Engineer: The target is a GspL cytoplasmic actin-ATPase-like domain-containing protein from Archangiaceae.

Target sequence: MSDTAQGFIVLGAARTKVQRWLGSHPLPAFLAAGPGKALRLWPRAEGEAAEAAATALSGELPKSRVVVFSIGQDSLRISVHVDGSCQTREEVALRMRTAKQLSQAHAALQRVSTAIDFKGHRPTLLRDGDSVPGFLALAGVKEDDLSSLSHARLVEARQHPEAPDAARFQDFTFVDEQGKAHPFFASTPGPES

Starting minibinder: SETITLRDDDDPENPIILVITPSDVLKAFGYDYKVDFKDKDGDTLFTLWLTKEQVEKLKKRYN

A model of the two together, with the target as the first chain:
Amino acid sequence: MSDTAQGFIVLGAARTKVQRWLGSHPLPAFLAAGPGKALRLWPRAEGEAAEAAATALSGELPKSRVVVFSIGQDSLRISVHVDGSCQTREEVALRMRTAKQLSQAHAALQRVSTAIDFKGHRPTLLRDGDSVPGFLALAGVKEDDLSSLSHARLVEARQHPEAPDAARFQDFTFVDEQGKAHPFFASTPGPES
Amino acid sequence: SETITLRDDDDPENPIILVITPSDVLKAFGYDYKVDFKDKDGDTLFTLWLTKEQVEKLKKRYN
Repeated sequence: MSDTAQGFIVLGAARTKVQRWLGSHPLPAFLAAGPGKALRLWPRAEGEAAEAAATALSGELPKSRVVVFSIGQDSLRISVHVDGSCQTREEVALRMRTAKQLSQAHAALQRVSTAIDFKGHRPTLLRDGDSVPGFLALAGVKEDDLSSLSHARLVEARQHPEAPDAARFQDFTFVDEQGKAHPFFASTPGPES
Repeated sequence: SETITLRDDDDPENPIILVITPSDVLKAFGYDYKVDFKDKDGDTLFTLWLTKEQVEKLKKRYN
């Protein structure tokens, strides 16, 4: 499996309902707040299993939307699941860029940014020839998070609280197969330890 | 689909063409259009999803 960002965005659902569903399925997952009332979710599931989990979750959460995204070297894939079915899919090819094309892309994005208000969802260009669709800003995915945006990568990152970038996971939660929430890292001893 | 030409005063020989196409993928997020930014050779540099309001502002600014 190539280095791929992959996860769910859950819209219109209470955090506690998602946690309960994770425990009743069961499906261990990482969870973080997203922009607005969105929830960012990284379940222990890939490919068809992830799509099936998203469909099932959407069926248990009326009026919610479960968005599955996968960002790889060659493509951004998105599927939207509502009321127990996949309503739509989209794939955007990501292209390798020459240095000139990358320079043009940055300049164009900056000019567009002065003309329109992204309302806090300012897109950035991804490295290695990716493009930054507005979806990434809505998902709360920052370019520097891509290497840790999969369940497997978060499991690995969780084992290294001493890593230089560990602070970026302080607001992430691990939700176990019983639906119980745990901090991403074990607690550091307090003053009374 | 509609287009907008984005010209760079510092590089006027290399305009960027915005190709604006309706998109249903993110309607639940309130977006209406996929906007592909293409170089003069037709290669897509990146893609944004924008609302109708955002697209109208681009049209006013650059068309």

Analyst: All structures and binding outcomes here are computed predictions, not measurements.

Engineer: How does a mutant with K34P, L48F and K57Y compare with the start?

Analyst: It ranks far worse, with no reliable binding pose. In the starting binder, Lys34 on strand 3 forms a salt bridge with target Glu90, Leu48 on strand 4 sits against target Leu109, Phe118 and Pro123, and helical Lys57 only grazes the surface. Proline removes the charge and may distort the strand, while phenylalanine may crowd its site, but their effects cannot be separated.

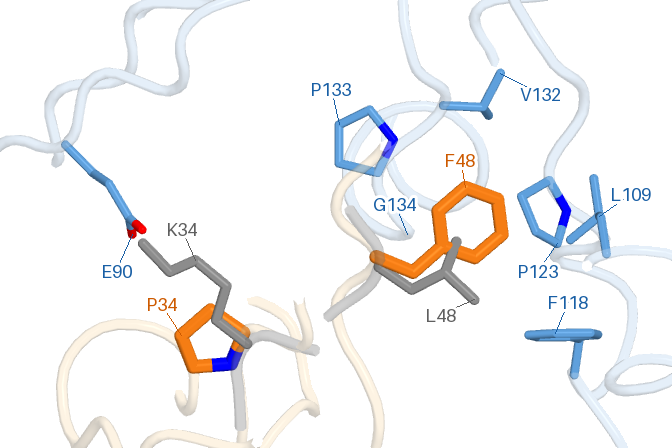
L48F and K34P overlaid on the earlier pose, with old side chains gray, new ones orange, and target residues including Glu90, Leu109 and Phe118 blue. In every panel, a dashed line is a polar contact in that particular model; the text goes by what most predictions agree on, which may be fewer bonds.

Engineer: What does L50Q do?

Analyst: Predicted binding is greatly reduced. Binder Leu50, on strand 4, rests on target Ile116, and with glutamine there the binder cannot be placed confidently. A polar amide is probably a poor partner for that hydrocarbon side chain.

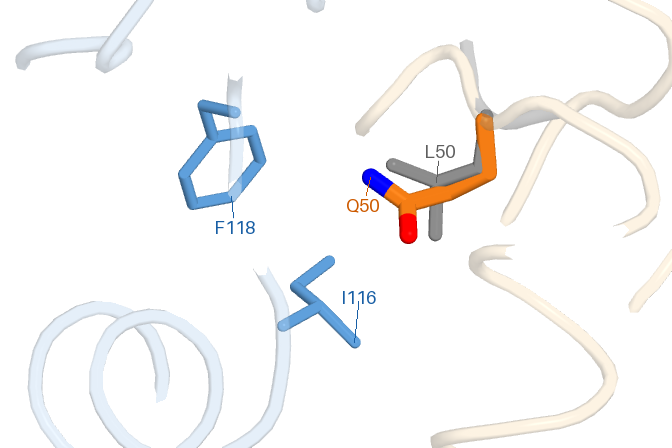
L50Q overlaid on the earlier pose, beside target Ile116 and Phe118.

Engineer: And S23A, L26I and L58E together?

Analyst: That mutant underperforms badly in silico and has no dependable pose. On the binder, helical Leu58 covers target Val112 and Ile116, loop residue Ser23 hydrogen-bonds to target Glu90, and Leu26 has no steady contact. A charge on the nonpolar patch is a plausible cause, though losing the serine hydroxyl could also matter.

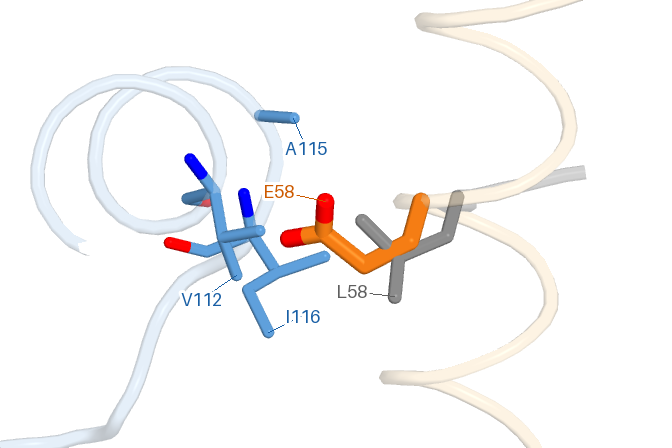
L58E on the earlier pose, with target Val112, Ala115 and Ile116.

Engineer: What about L45Q, on strand 4?

Analyst: It is expected to reduce affinity sharply, and no convincing complex emerges. Binder Leu45 lies against Gln101, Gln104 and Ala105 on a target helix and makes a backbone hydrogen bond to target Arg97. Glutamine could offer the same backbone, so the loss probably comes from the side chain's nonpolar packing.

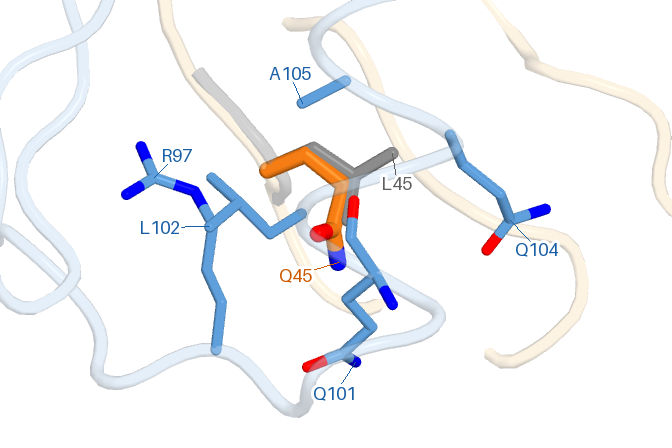
L45Q on the earlier pose, near target Arg97, Gln101, Gln104 and Ala105.

Engineer: How do K34R, W49R and Q54R fare?

Analyst: They rank far worse, leaving the pose uncertain. Binder Trp49, on strand 4, contacts target Ile78, Glu90, Pro133 and Phe135. Gln54, on the binder's helix, touches target Ile116 and hydrogen-bonds to the backbone of target Asp117. K34R keeps its charge, so replacing the aromatic ring in a largely hydrophobic site seems the likelier problem, but no swap is isolated.

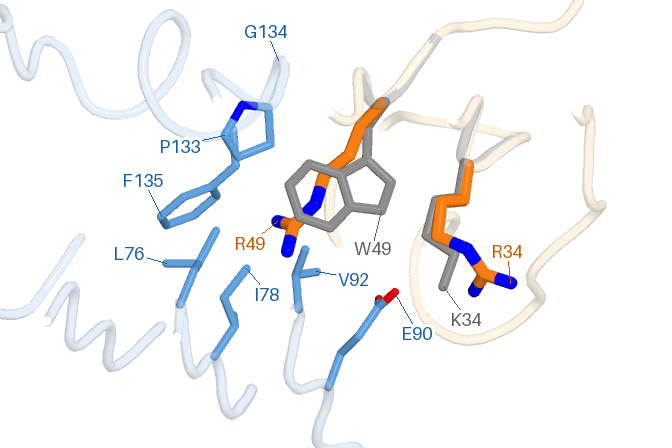
W49R and K34R on the earlier pose, with target Leu76, Ile78, Glu90 and Phe135.

Engineer: What happens with D39L?

Analyst: The modelled interface deteriorates severely, and no trustworthy pose remains. Binder Asp39 sits in a loop and hydrogen-bonds to target Gln101. Leucine may be ill suited to these polar surroundings or may change the loop's shape.

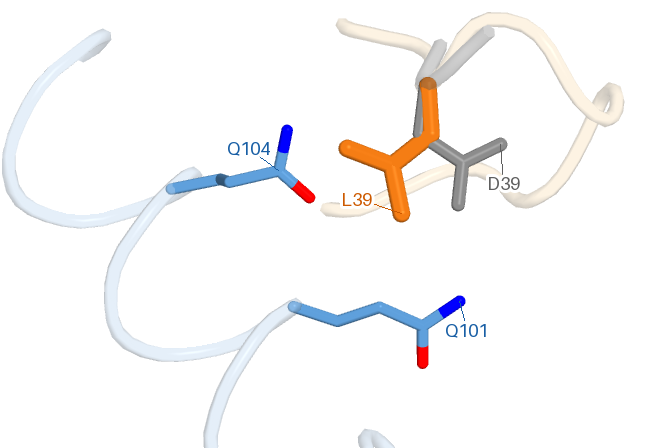
D39L superimposed on the earlier pose, beside target Gln101 and Gln104.

Engineer: And D39N at the same position?

Analyst: Predicted binding is essentially unchanged, so the start remains the running best. Binder Asn39 only brushes target Gln101 and Gln104. The salt bridges from binder Asp11 to target Lys100 and binder Asp43 to target Arg95 disappear, and binder Ile16 shifts from target Gln104 to Ala108. Position 39 thus seems to need a small polar residue more than the charge or that particular hydrogen bond.

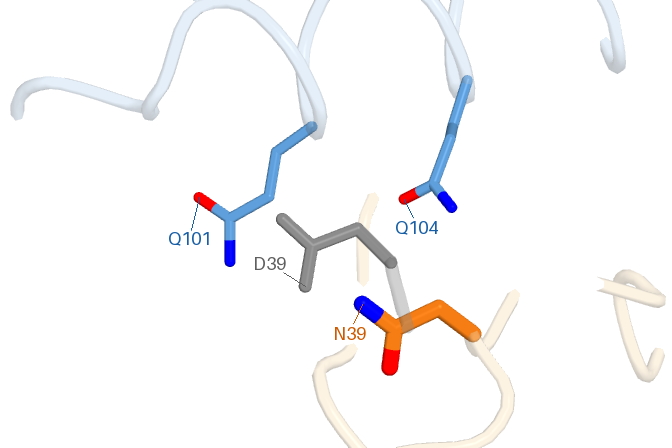
D39N with target Gln101 and Gln104.

Engineer: What is the effect of R7H?

Analyst: It ranks about the same and is not kept. This binder loop residue makes a backbone hydrogen bond to target Arg111 with either side chain, which probably explains the tolerance. Binder Val25 also picks up target Val80, without evident benefit.

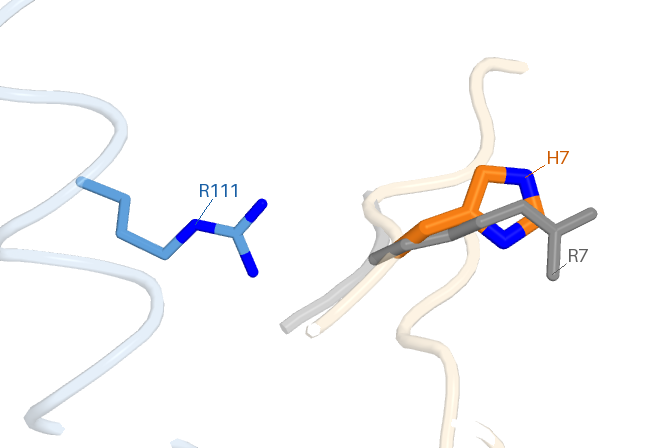
R7H beside target Arg111, with the old binder laid onto the new pose.

Engineer: How about V25N?

Analyst: Predicted binding is strongly reduced, with no clear placement for the binder. Its loop residue Val25 leans on Thr88 and Glu90 in a target strand. Asparagine is similar in size but polar, so the site appears to favor nonpolar packing even against these polar residues.

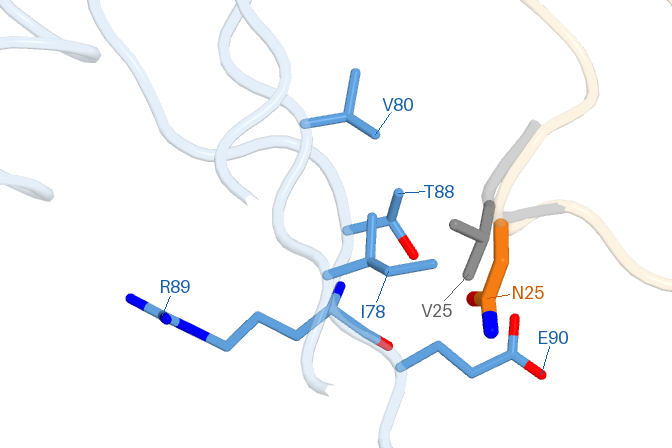
V25N on the earlier pose, near target Ile78, Thr88 and Glu90.

Engineer: What comes of combining D11N, F29S and R61I?

Analyst: The mutant ranks far worse and yields no reliable complex. In the binder's loops, Phe29 nestles against target Leu11, Val67 and Phe135, and Asp11 pairs with target Lys100. Arg61, on its helix, touches target Ala115. The Lys100 salt bridge vanishes harmlessly in D39N, which makes the missing ring a stronger suspect, though an unproven one.

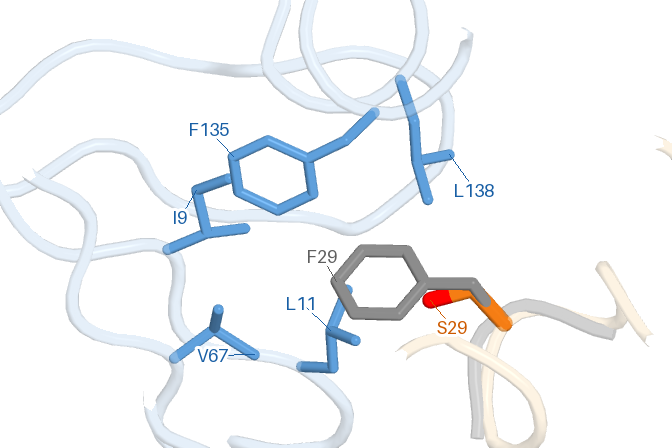
F29S on the earlier pose, among target Ile9, Leu11, Val67 and Phe135.

Engineer: And L6Q, on strand 1?

Analyst: It underperforms heavily in silico, without a credible pose. Binder Leu6 only skims target Ala108, Arg111 and Val112, so its contacts do not explain the result. It may instead support the binder's own fold.

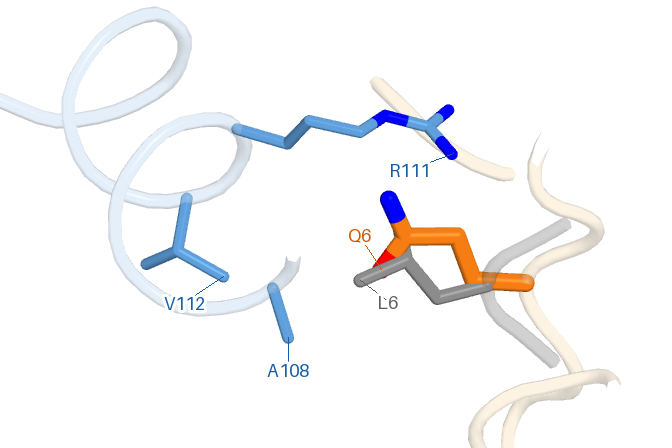
L6Q overlaid on the earlier pose, with target Ala108, Arg111 and Val112.

Engineer: Returning to position 45, what does L45S do?

Analyst: It is expected to reduce affinity greatly, and the pose is unresolved. Serine is probably too short and polar to cover target Gln101, Gln104 and Ala105 as binder Leu45 does. With the longer glutamine also faring poorly, hydrophobic bulk looks like the requirement.

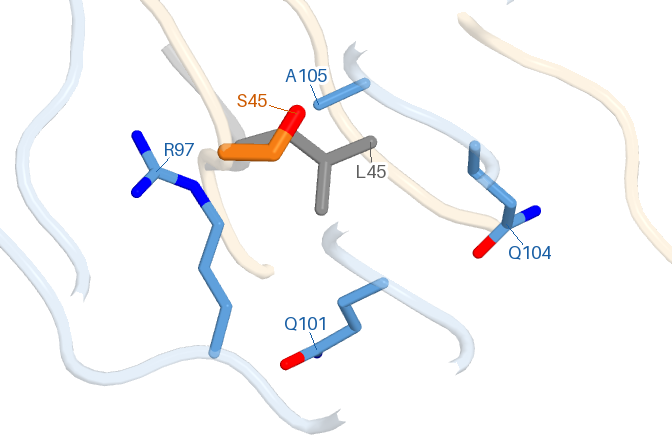
L45S on the earlier pose, beside target Arg97, Gln101, Gln104 and Ala105.

Engineer: How does F37K compare?

Analyst: The modelled interface deteriorates drastically, leaving no well-defined complex. Binder Phe37, on strand 3, presses against Ala108 and Val112 on a target helix. Lysine removes the flat ring and brings a charge that these side chains cannot satisfy, a likely reason for the loss.

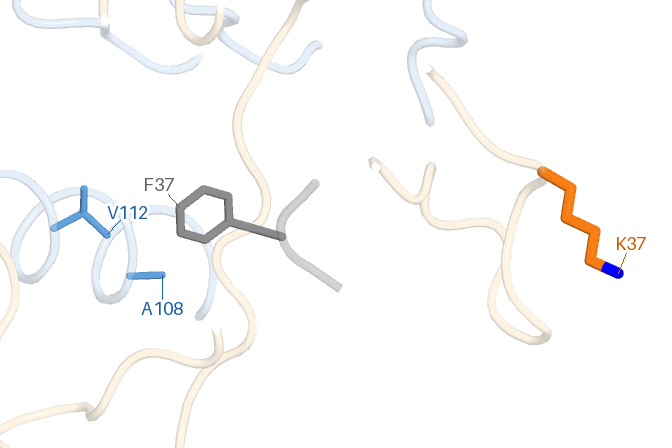
F37K on the earlier pose, against target Ala108 and Val112.

Engineer: What about K27A, T47I and K57N?

Analyst: Predicted binding is greatly improved, and this mutant becomes the running best with all three swaps. On binder strand 4, Thr47 hardly reaches target Val92, Ser131 and Pro133, whereas Ile47 packs against Val92. Binder loop position 27 has no steady contact either way, and helix position 57 stays marginal.

Elsewhere, binder Asp24, Leu26 and Lys34 gain packing against target Thr88, Leu138 and Glu90, respectively, while binder Trp49 loses target Pro133. Isoleucine keeps threonine's strand-friendly branching and offers valine a nonpolar partner. That may explain the gain, but the credit belongs to the set.

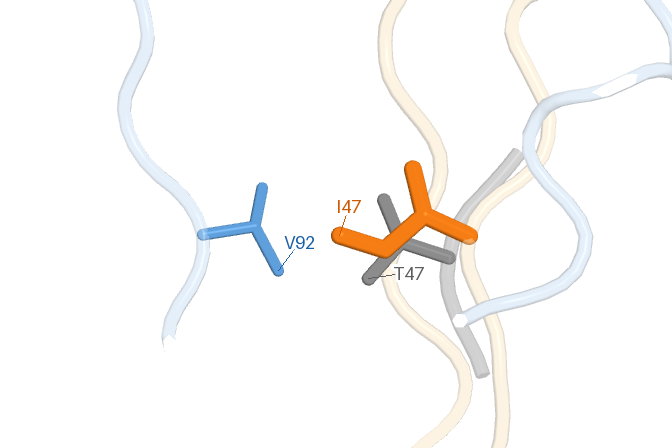
T47I beside target Val92.

Engineer: On that background, what does F29Y do?

Analyst: It ranks worse. In the running best, binder Phe29 contacts target Ile9, Leu11, Val67 and Leu138, but tyrosine retains only Leu11. Binder Asp24 also loses target Thr88. The added hydroxyl probably keeps the ring from settling into this hydrophobic patch.

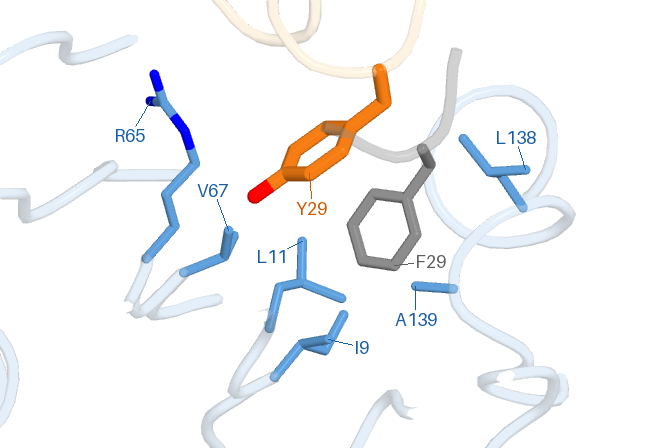
F29Y among target Ile9, Leu11, Val67 and Leu138.

Engineer: And A28Y, next door in the loop?

Analyst: Predicted binding is reduced. Binder Ala28 touches target Arg65, and tyrosine reaches target Leu11 as well. Binder Asn14, Leu26 and Trp49 even add contacts with target Lys100, Phe135 and Pro133, respectively. These gains leave the decline unexplained, and they show that extra contact need not help.

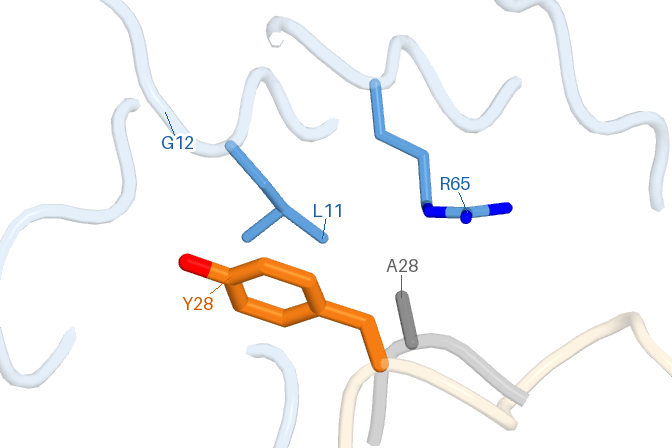
A28Y with target Leu11, Gly12 and Arg65.

Engineer: How does R7K fare?

Analyst: It outperforms the running best in silico and is carried forward. Binder Lys7 keeps the positive charge and the backbone hydrogen bond to target Arg111, while binder Ala28 loses its contact with target Arg65. Nothing in those contacts clearly accounts for the improvement.

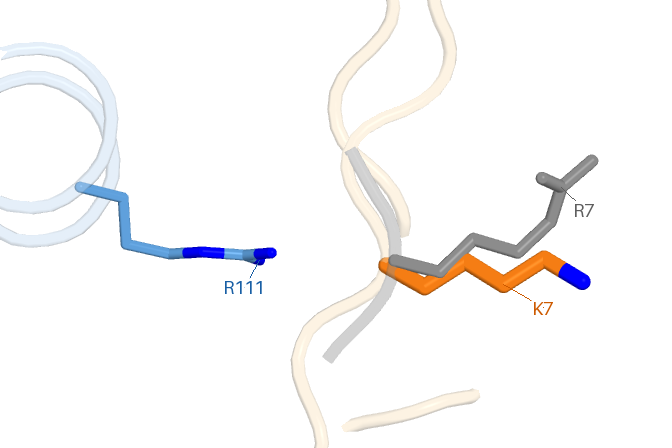
R7K beside target Arg111.

Engineer: What happens on adding D43E, L48A and E53D?

Analyst: The modelled interface deteriorates, so they are dropped. Binder Leu48 rests on target Phe118 and Pro123, whereas alanine only grazes target Pro123, Phe135 and Leu138. Binder loop residue 43 trades a hydrogen bond to target Gln101 for a salt bridge with target Arg95, and helix position 53 has no steady contact in either form.

Binder Tyr31 gains a hydrogen bond to the backbone of target Leu138, but binder Leu26 and Trp49 lose target Leu138 and Leu136, respectively. Reduced hydrophobic packing is a reasonable explanation, though L48A is not tested alone.

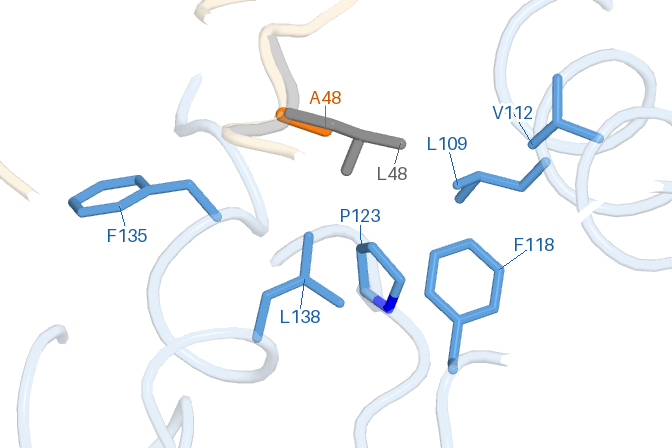
L48A with target Phe118, Pro123, Phe135 and Leu138.

Engineer: Which design is best overall?

Analyst: The one carrying R7K, K27A, T47I and K57N, which ranks far better than the start and has a confidently predicted interface.

Its sequence: SETITLKDDDDPENPIILVITPSDVLAAFGYDYKVDFKDKDGDTLFILWLTKEQVENLKKRYN

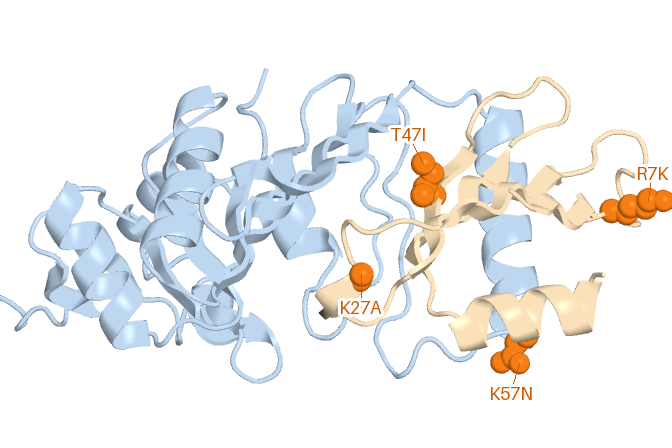
The whole final complex, with the target pale blue, the binder pale orange and side chains that differ from the start as orange spheres.

Engineer: What does this target want from a binder?

Analyst: The predictions favor a broad hydrophobic face centered on binder strand 4. Binder Leu45, Phe46 and Phe37 cover the target's helical surface from Gln101 to Val112, binder Leu48 meets target Phe118 and Pro123, and binder Leu50 and Leu58 cover target Ile116. Against the target's strands, they favor the binder's branched, nonpolar Val25 and Ile47 and its aromatic Trp49 and Phe29, the latter without a hydroxyl. Single swaps support binder positions 25, 29, 37, 45 and 50, along with leucine at 6, while the rest depend on combined swaps or contacts alone.

Around that face, the favored binder keeps Ser23 and Lys34 paired with target Glu90, a small polar residue at 39, alanine rather than tyrosine at 28, and lysine at 7. Above all, the predictions argue against putting polar or charged side chains at the hydrophobic positions, or shrinking the side chains that fill them.